A leucine in a long loop sits at the centre of this site on a GNAT family N-acetyltransferase from Minwuia, with glycines, prolines and acidic residues nearby.

Target sequence: MAETAVVRVAEGPSEIAVAKRFFLDYAASLDVDLCYQGFDQEMARFPGEYRPPKGALLLAWKGDEPVGVVGLRPHASGAAEMKRLYLTDTARGTGLGRRLAAAVVERARDLGYPGVVLDTLTSMTAAQGIYRKMGFREYLPAADGGHPDLLYFRLGF

Starting minibinder, 64 residues: SIIMKNKEEAEEVILELIDMLEKSGKDPRLKHFLEVLYEVRPEFSLEVMAKYINLVIEMIKKRQ

A model of the two together, with the target as the first chain:
């Protein structure tokens, strides 16, 4: 019970600041240039689109310790977009990543989205496994073009 | 840029590229990308398929 993690929507300035720190940690963990101008603007306007009524930030907590984050925002396709799934080292391998992803999916359903989309790096194999086990299927964007260095996943309701 | 007259020709080009990449062993991510493109091909027009095929060809050329 005391060691059971809790996943919930981030509320108030202090929890938003925790989520922002985790988004920065996510970006720092990457060995690629995906933190270019889009990410910088996202951080400058944070929480930006990750706020009600169409978005959310979710945090995972072990007691009072924040241990993970994921964001939900609108996507141009009309689906919800899952972004920045990140866990601290101590939370990895505990099933919590799947719980965070599932919480985003349930939030997207509650907000009335027709589904969830995401993109991810080919190097993010643990996250890819989570998405496939949840029933996400790979797809390619039609209008804006996909890139072979990224994987694209969608889950329809 | 490759010119393809219809979706059937585009599908043949995709399969040929997959075979070439498999035999070379060099670009498993490009091979996987084409495999997904082939799987979801009914969702796409010839124009979209050609765009993706030409993107892959350009990436192969750049990586040689």
């Amino acid at each position: 019970m005391a060691e059971t993690a809790v996943v919930r929507v981030a509320e108030g300035p202090s929890e938003i600041a925790v989520a922002k720190r985790f988004f920065l940690d996510y970006a720092a963990s990457l060995d690629v240039d995906l933190c270019y101008q889009g990410f910088d603007q996202e951080m400058a306007r944070f929480p930006g689109e990750y706020r009600p009524p169409k978005g959310a930030l979710l945090l995972a907590w072990k007691g009072d310790e924040p241990v993970g984050v994921v964001g939900l925002r609108p996507h141009a396709s009309g689906a919800a977009e899952m972004k920045r799934l990140y866990l601290t080292d101590t939370a990895r391998g505990t099933g919590l990543g799947r719980r965070l992803a599932a919480a985003v999916v349930e939030r997207a359903r509650d907000l009335g989205y027709p589904g969830v989309v995401l993109d991810t790096l080919t190097s993010m194999t643990a996250a890819q496994g989570i998405y496939r086990k949840m029933g996400f299927r790979e797809y390619l964007p039609a209008a804006d073009g996909g890139h072979p260095d990224l994987l694209y996943f969608r889950l329809g309701f | 840029s490759i010119i393809m007259k219809n979706k059937e020709e585009a599908e043949e080009v995709i399969l040929e590229l997959i075979d070439m990449l498999e035999k070379s062993g060099k670009d498993p991510r490009l091979k996987h990308f084409l495999e997904v493109l082939y799987e979801v091909r009914p969702e796409f027009s010839l124009e979209v398929m050609a765009k993706y095929i030409n993107l892959v060809i350009e990436m192969i050329k750049k990586r040689q």

All structures here are modelled, and their effects on binding are computed, not measured. The binder initially meets target Leu140 and the loop running to Asp149 mainly through helices 2 and 3. Each round mutates the working design, the best so far. Residues numbered above 64 always belong to the target, and the others named here to the binder.

## Round 1

Problem: How does p.Glu43Ala + p.Lys51Gln look for binding?

Solution: Poor; predicted binding deteriorates. Glu43 on helix 2 forms a salt bridge with target Arg154, while Lys51 on helix 3 grazes Ala143 and Asp144. The variant cannot be placed reliably, perhaps because both complementary charges disappear.

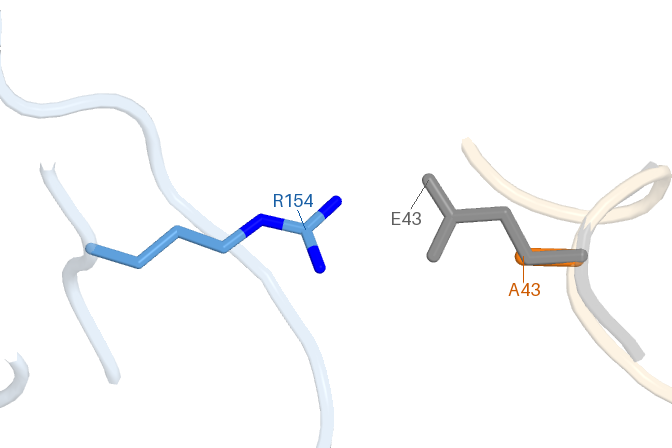
Binder p.Glu43Ala is shown near target Arg154, with the old side chain gray, the new one orange and the target blue. Throughout, dashed lines are the polar contacts of just the one model drawn; some don't hold up in repeat predictions, and the text doesn't count them.

## Round 2

Problem: What would you expect from p.Phe33Gln + p.Tyr52Pro?

Solution: Expect weaker binding, likely. Phe33 on helix 2 rests against target Leu140, His147 and Pro148, and Tyr52 on helix 3 hydrogen-bonds to the Pro141 and Gly146 backbone. No dependable complex emerges. Both rings are lost, and proline may distort the helix.

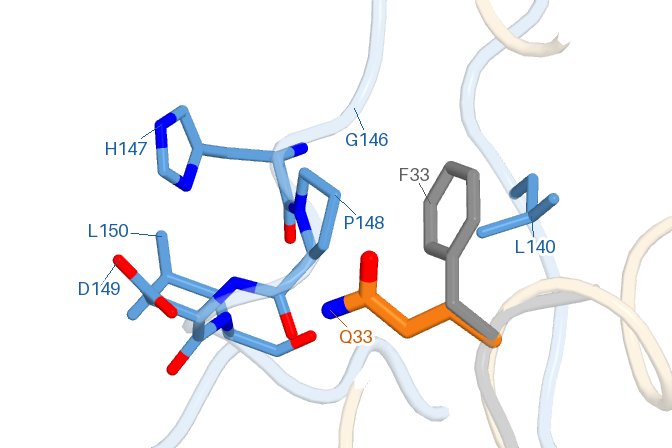
Binder p.Phe33Gln appears beside target Leu140, His147 and Pro148.

## Round 3

Problem: Does p.Leu30Asn + p.Phe33Leu affect binding?

Solution: It seems to: modelled binding weakens. Both original helix 2 residues touch target Pro148. The new arrangement is uncertain, but polar asparagine plausibly suits that nonpolar ring less well than leucine does.

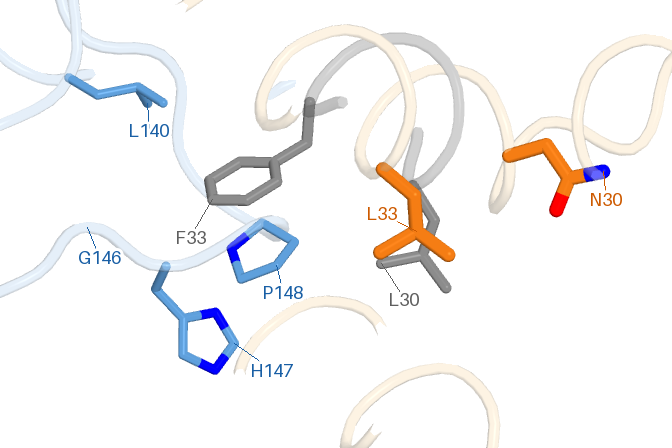
Binder p.Leu30Asn + p.Phe33Leu appears with target Leu140, His147 and Pro148.

## Round 4

Problem: How does p.Arg29Leu + p.Glu43Ile + p.Tyr52Thr look?

Solution: Poor; computed binding deteriorates. Nonpolar replacements cannot keep the hydrogen bond from Arg29 on helix 2 to target Thr122, or the Glu43 salt bridge, and threonine lacks tyrosine's reach. Without a trustworthy pose, the blame cannot be divided.

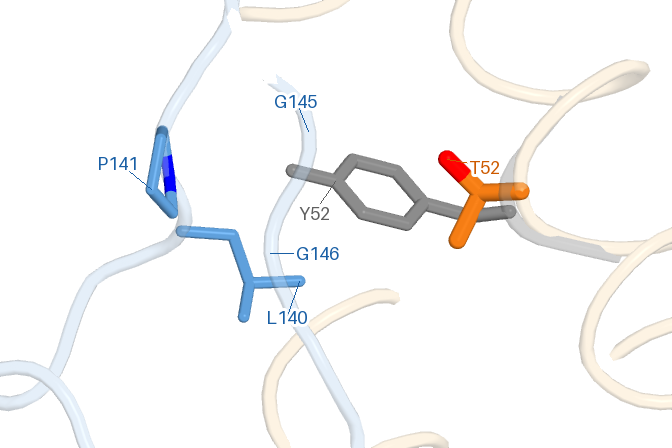
Binder p.Tyr52Thr is drawn with target Leu140, Pro141, Gly145 and Gly146.

## Round 5

Problem: What would you expect if p.Leu37Ile + p.Phe44Leu were applied?

Solution: Expect weaker binding, probably. Leu37 on helix 2 and Phe44 in a binder loop both press against target Leu140, with Phe44 also reaching Ala142. The variant's placement is doubtful. Since both replacements are hydrophobic, shape may matter here.

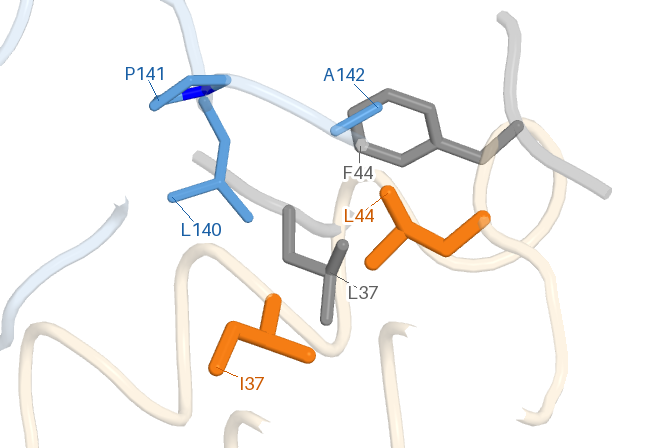
Binder p.Leu37Ile + p.Phe44Leu appears near target Leu140, Pro141 and Ala142.

## Round 6

Problem: Does p.Arg29His + p.Val36Ile + p.Phe44Trp change binding?

Solution: Apparently: predicted binding weakens. Val36 on helix 2 lies against target Glu138, Tyr139 and Leu140. Extra bulk at 36 and 44 might crowd that stretch, and histidine might miss Thr122, but the new contacts are unresolved.

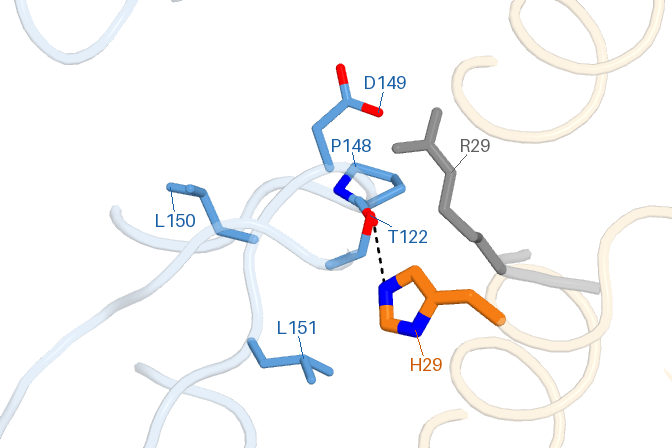
Binder p.Arg29His is shown with target Thr122, Pro148 and Asp149.

## Round 7

Problem: How does p.Leu37Val + p.Phe44Trp look for binding?

Solution: Poor; modelled binding deteriorates. One partner of target Leu140 shrinks while another grows, and no convincing pose results. As in round 5, the original pair probably fits that leucine better.

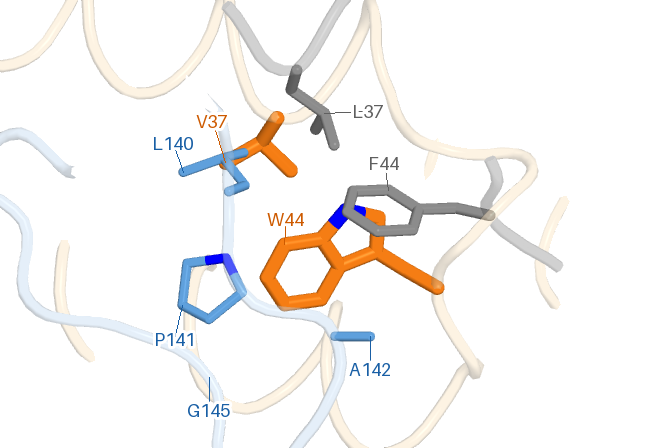
Binder p.Leu37Val + p.Phe44Trp appears beside target Leu140, Pro141 and Ala142.

## Round 8

Problem: What would you expect from p.Arg29Gln + p.Val36Ile + p.Tyr52Asn?

Solution: Expect weaker binding, likely. The original residues meet target Thr122, the Glu138 to Leu140 stretch and the loop backbone. Asparagine may leave tyrosine's space unfilled, although the variant's geometry is too uncertain to tell.

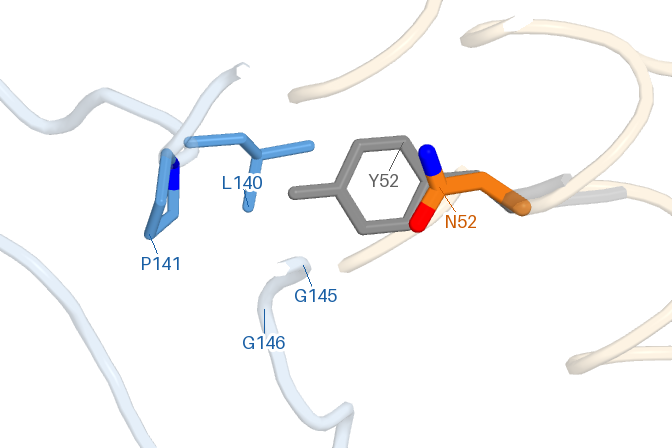
Binder p.Tyr52Asn is drawn with target Leu140, Pro141, Gly145 and Gly146.

## Round 9

Problem: Does p.His32Met + p.Leu55Tyr affect binding?

Solution: It seems to: computed binding weakens. His32 on helix 2 hydrogen-bonds to target Glu138, and Leu55 on helix 3 brushes Gly146 and Pro148. Methionine cannot donate that bond and tyrosine may crowd the loop, though no reliable model confirms either cause.

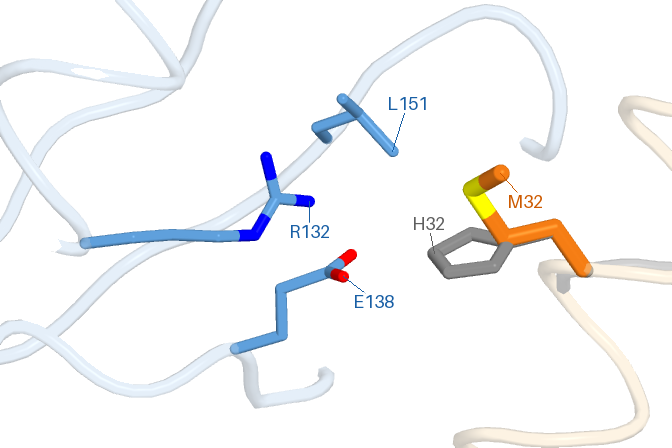
Binder p.His32Met appears with target Arg132, Glu138 and Leu151.

## Round 10

Problem: How does p.Arg29Gln + p.Phe33Leu look?

Solution: Promising: predicted binding improves, and this becomes the working design. Gln29 keeps the hydrogen bond to target Thr122 without arginine's charge. Leu33 retains Leu140 but gives up His147 and Pro148, so the contacts do not explain the gain. Both mutations appeared earlier in losing combinations, showing how much accompanying changes matter.

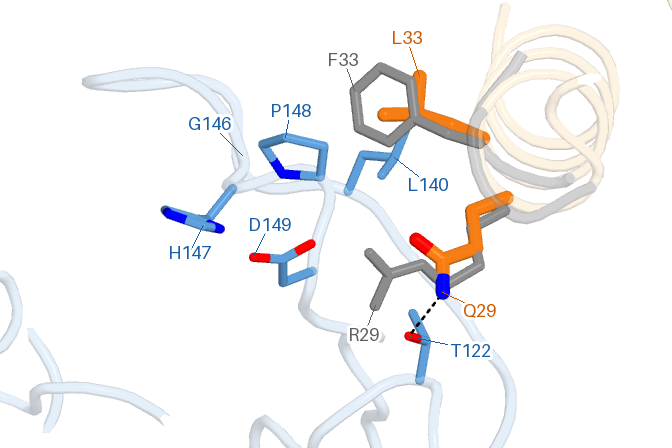
Binder p.Arg29Gln + p.Phe33Leu is shown with target Thr122, Leu140, His147 and Pro148.

## Round 11

Problem: What would you expect from p.Val36Ile + p.Val40Gln + p.Val48Ile?

Solution: Expect roughly unchanged binding, so the working design stays. Ile36 keeps valine's partners. On helix 2, Gln40 turns a glancing contact into packing against target Tyr139 and Leu140, hydrogen-bonding to the latter's backbone. On helix 3, Ile48 reaches Ala142 and Asp144.

Elsewhere, Lys51 gains a bond to the Asp144 backbone and Tyr52 switches one from Gly146 to Gly145. Gln29 loses its Thr122 bond and His32 its Glu138 packing, perhaps cancelling the gains.

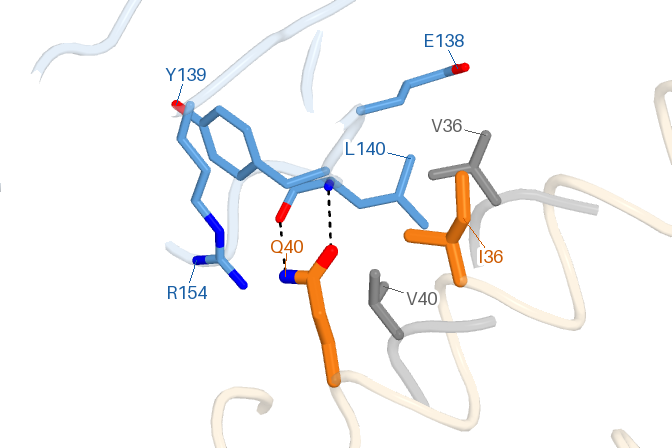
Binder p.Val36Ile + p.Val40Gln appears beside target Glu138, Tyr139 and Leu140.

## Round 12

Problem: Does p.Val36Ile + p.Val48Ile change binding?

Solution: It seems to: predicted binding weakens sharply. The valines by target Leu140 and Ala142 both grow, and the complex becomes ill-defined. Only p.Val40Gln separates this from round 11, so glutamine helps in this setting, plausibly through its backbone hydrogen bond.

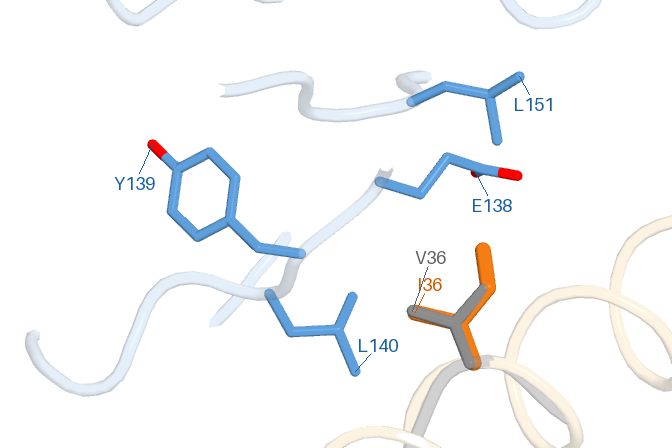
Binder p.Val36Ile is drawn with target Glu138, Tyr139 and Leu140.

## Round 13

Problem: How does p.Gln29Phe + p.Leu33Ala + p.Glu43Leu look?

Solution: Very poor; modelled binding deteriorates greatly. The new side chains cannot hydrogen-bond to target Thr122 or pair with Arg154, and alanine offers Leu140 little surface. With no credible placement, any of these could be responsible.

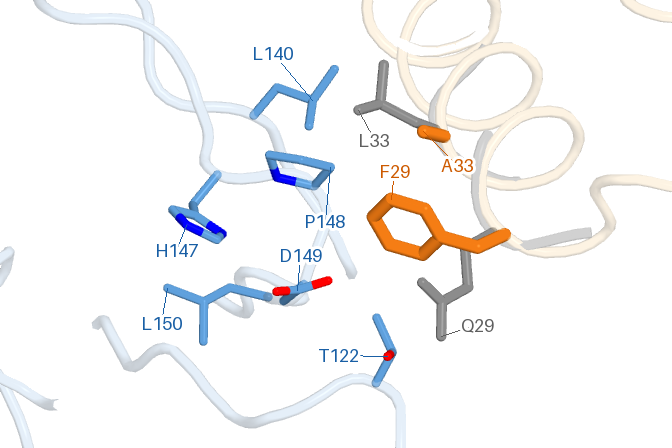
Binder p.Gln29Phe + p.Leu33Ala appears near target Thr122, Leu140 and Pro148.

## Round 14

Problem: What would you expect from p.Leu30Gln + p.Val36Thr + p.Glu43Leu?

Solution: Expect much weaker binding. Polar groups replace the nonpolar partners of target Pro148 and Leu140, and the charge facing Arg154 goes. The pose is unsettled, but burying unpaired polar groups would probably be costly.

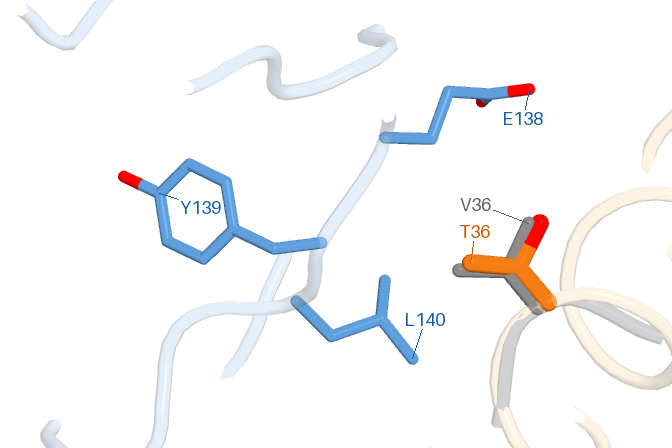
Binder p.Val36Thr is shown with target Glu138, Tyr139 and Leu140.

## Round 15

Problem: Does p.Lys51Glu + p.Met59Gln affect binding?

Solution: Apparently: computed binding falls steeply. On helix 3, Lys51 skims target Ala142 through Gly145, and Met59 covers Pro148. Glutamate may repel Asp144, and glutamine may cover the proline poorly, though the new contacts remain unknown.

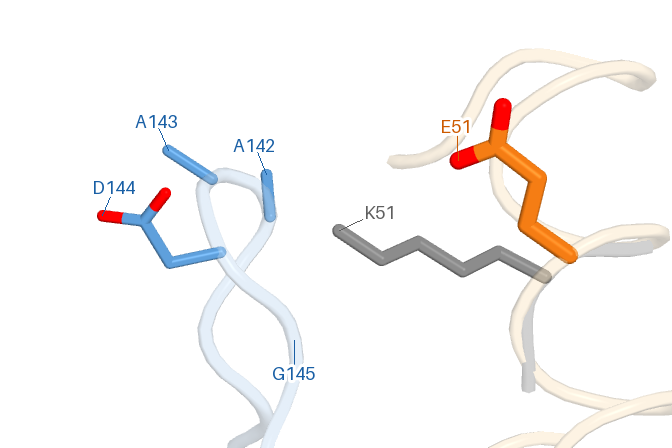
Binder p.Lys51Glu appears beside target Ala142, Ala143, Asp144 and Gly145.

## Round 16

Problem: How does p.Val48Ala + p.Tyr52Glu look for binding?

Solution: Very poor; predicted binding deteriorates badly. Val48 only grazes target Ala142, whereas Tyr52 lies against Leu140, Gly145 and Gly146. No clear pose survives, possibly because a carboxylate suits neither the leucine nor the nearby backbone carbonyls.

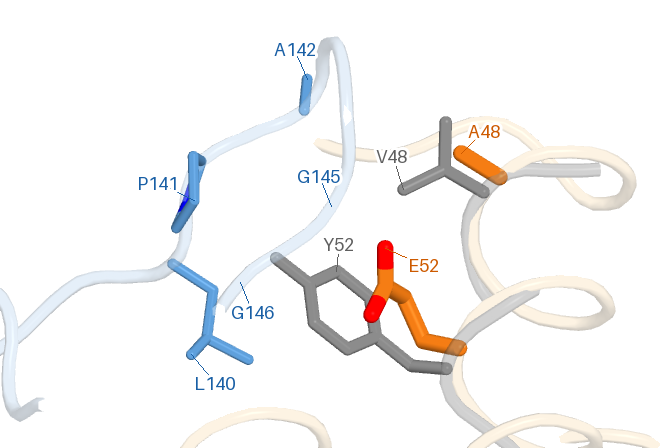
Binder p.Val48Ala + p.Tyr52Glu is drawn with target Leu140, Ala142, Gly145 and Gly146.

## Round 17

Problem: What would you expect from p.Leu33Tyr + p.Val40Gln + p.Tyr52Ser?

Solution: Expect much stronger binding, making this the working design. Where Leu33 touches only target Leu140, Tyr33 also covers Gly145, His147 and Pro148, and hydrogen-bonds to the Gly145 backbone. Gln40 again lies against Tyr139 and Leu140 and bonds to the Leu140 backbone. Ser52 surrenders tyrosine's contacts and merely brushes Asp144 and Gly145.

Helix 3 also gains packing: Val48 on Asp144, Leu55 on Pro148 and Met59 on His147. The small serine may make room for Tyr33 and let the helix settle closer, but no single mutation can take the credit.

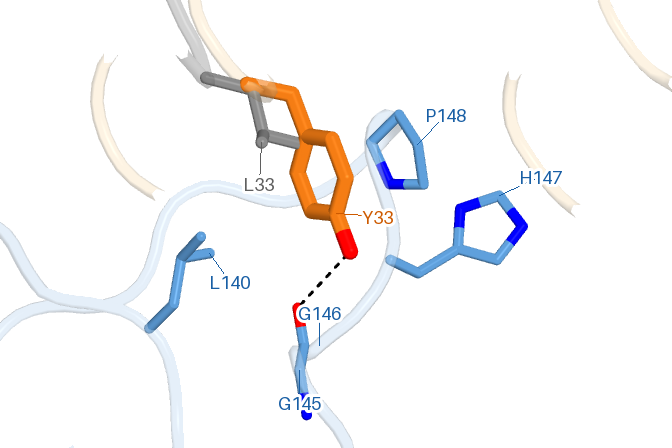
Binder p.Leu33Tyr appears with target Leu140, Gly145, His147 and Pro148.

## Round 18

Problem: Does p.Ser24Thr + p.Glu39Asn + p.Val48Thr affect binding?

Solution: It doesn't appear to in the prediction, so the working design stays. Positions 24 on helix 1 and 39 on helix 2 have no lasting target contact before or after; Glu39's initial salt bridge to Arg137 is already gone. Thr48, shaped like valine, still meets Asp144.

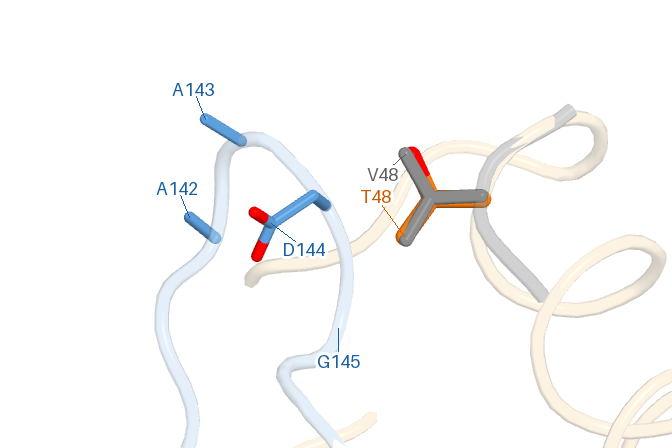
Binder p.Val48Thr is shown near target Ala142, Ala143, Asp144 and Gly145.

## Round 19

Problem: How does p.Ile2Val + p.Val48Ile look?

Solution: Unremarkable, with predicted binding about the same, and neither mutation is kept. Loop position 2 makes no consistent target contact with either residue. Ile48 meets Asp144 as valine does, and Phe44 gains contact with Pro141 without evident benefit.

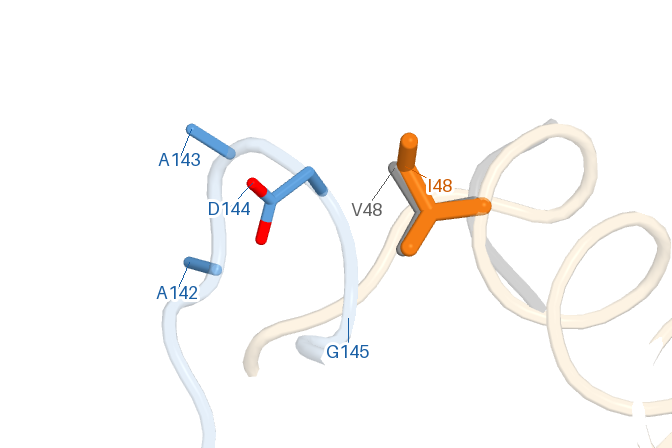
Binder p.Val48Ile appears beside target Ala142, Ala143, Asp144 and Gly145.

## What the target wants

The best design comes from round 17 and is predicted to bind far better than the start. Its net changes are p.Arg29Gln + p.Phe33Tyr + p.Val40Gln + p.Tyr52Ser.

Final sequence: SIIMKNKEEAEEVILELIDMLEKSGKDPQLKHYLEVLYEQRPEFSLEVMAKSINLVIEMIKKRQ

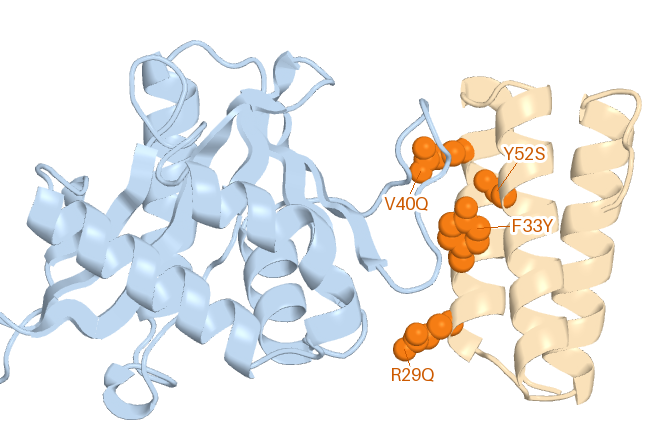
The final complex shows the target in pale blue and the binder in pale orange, with side chains changed from the start as orange spheres.

The predictions favor nonpolar cover for two target residues. In the confidently modelled final interface, binder Val36, Leu37 and Phe44 surround Leu140, while Leu30, Leu55 and Met59 meet Pro148, and Tyr33 spans both patches. They also favor side chains that hydrogen-bond to the target loop's backbone: tyrosine at 33 and glutamine at 40, accompanied by a small serine at 52. Polar partners complete the interface, with binder Gln29 at Thr122, His32 at Glu138 and Arg63 at Asp149.

In the final setting, position 48 accepts valine, threonine or isoleucine. The cautions all come from combined mutations, so they are less certain individually. The predictions discourage reshaping the Leu37 and Phe44 pair, putting polar residues at 30, 36 or 59, removing Glu43's charge, placing acids at 51 or 52, and giving up Tyr52 without another ring to cover the target loop.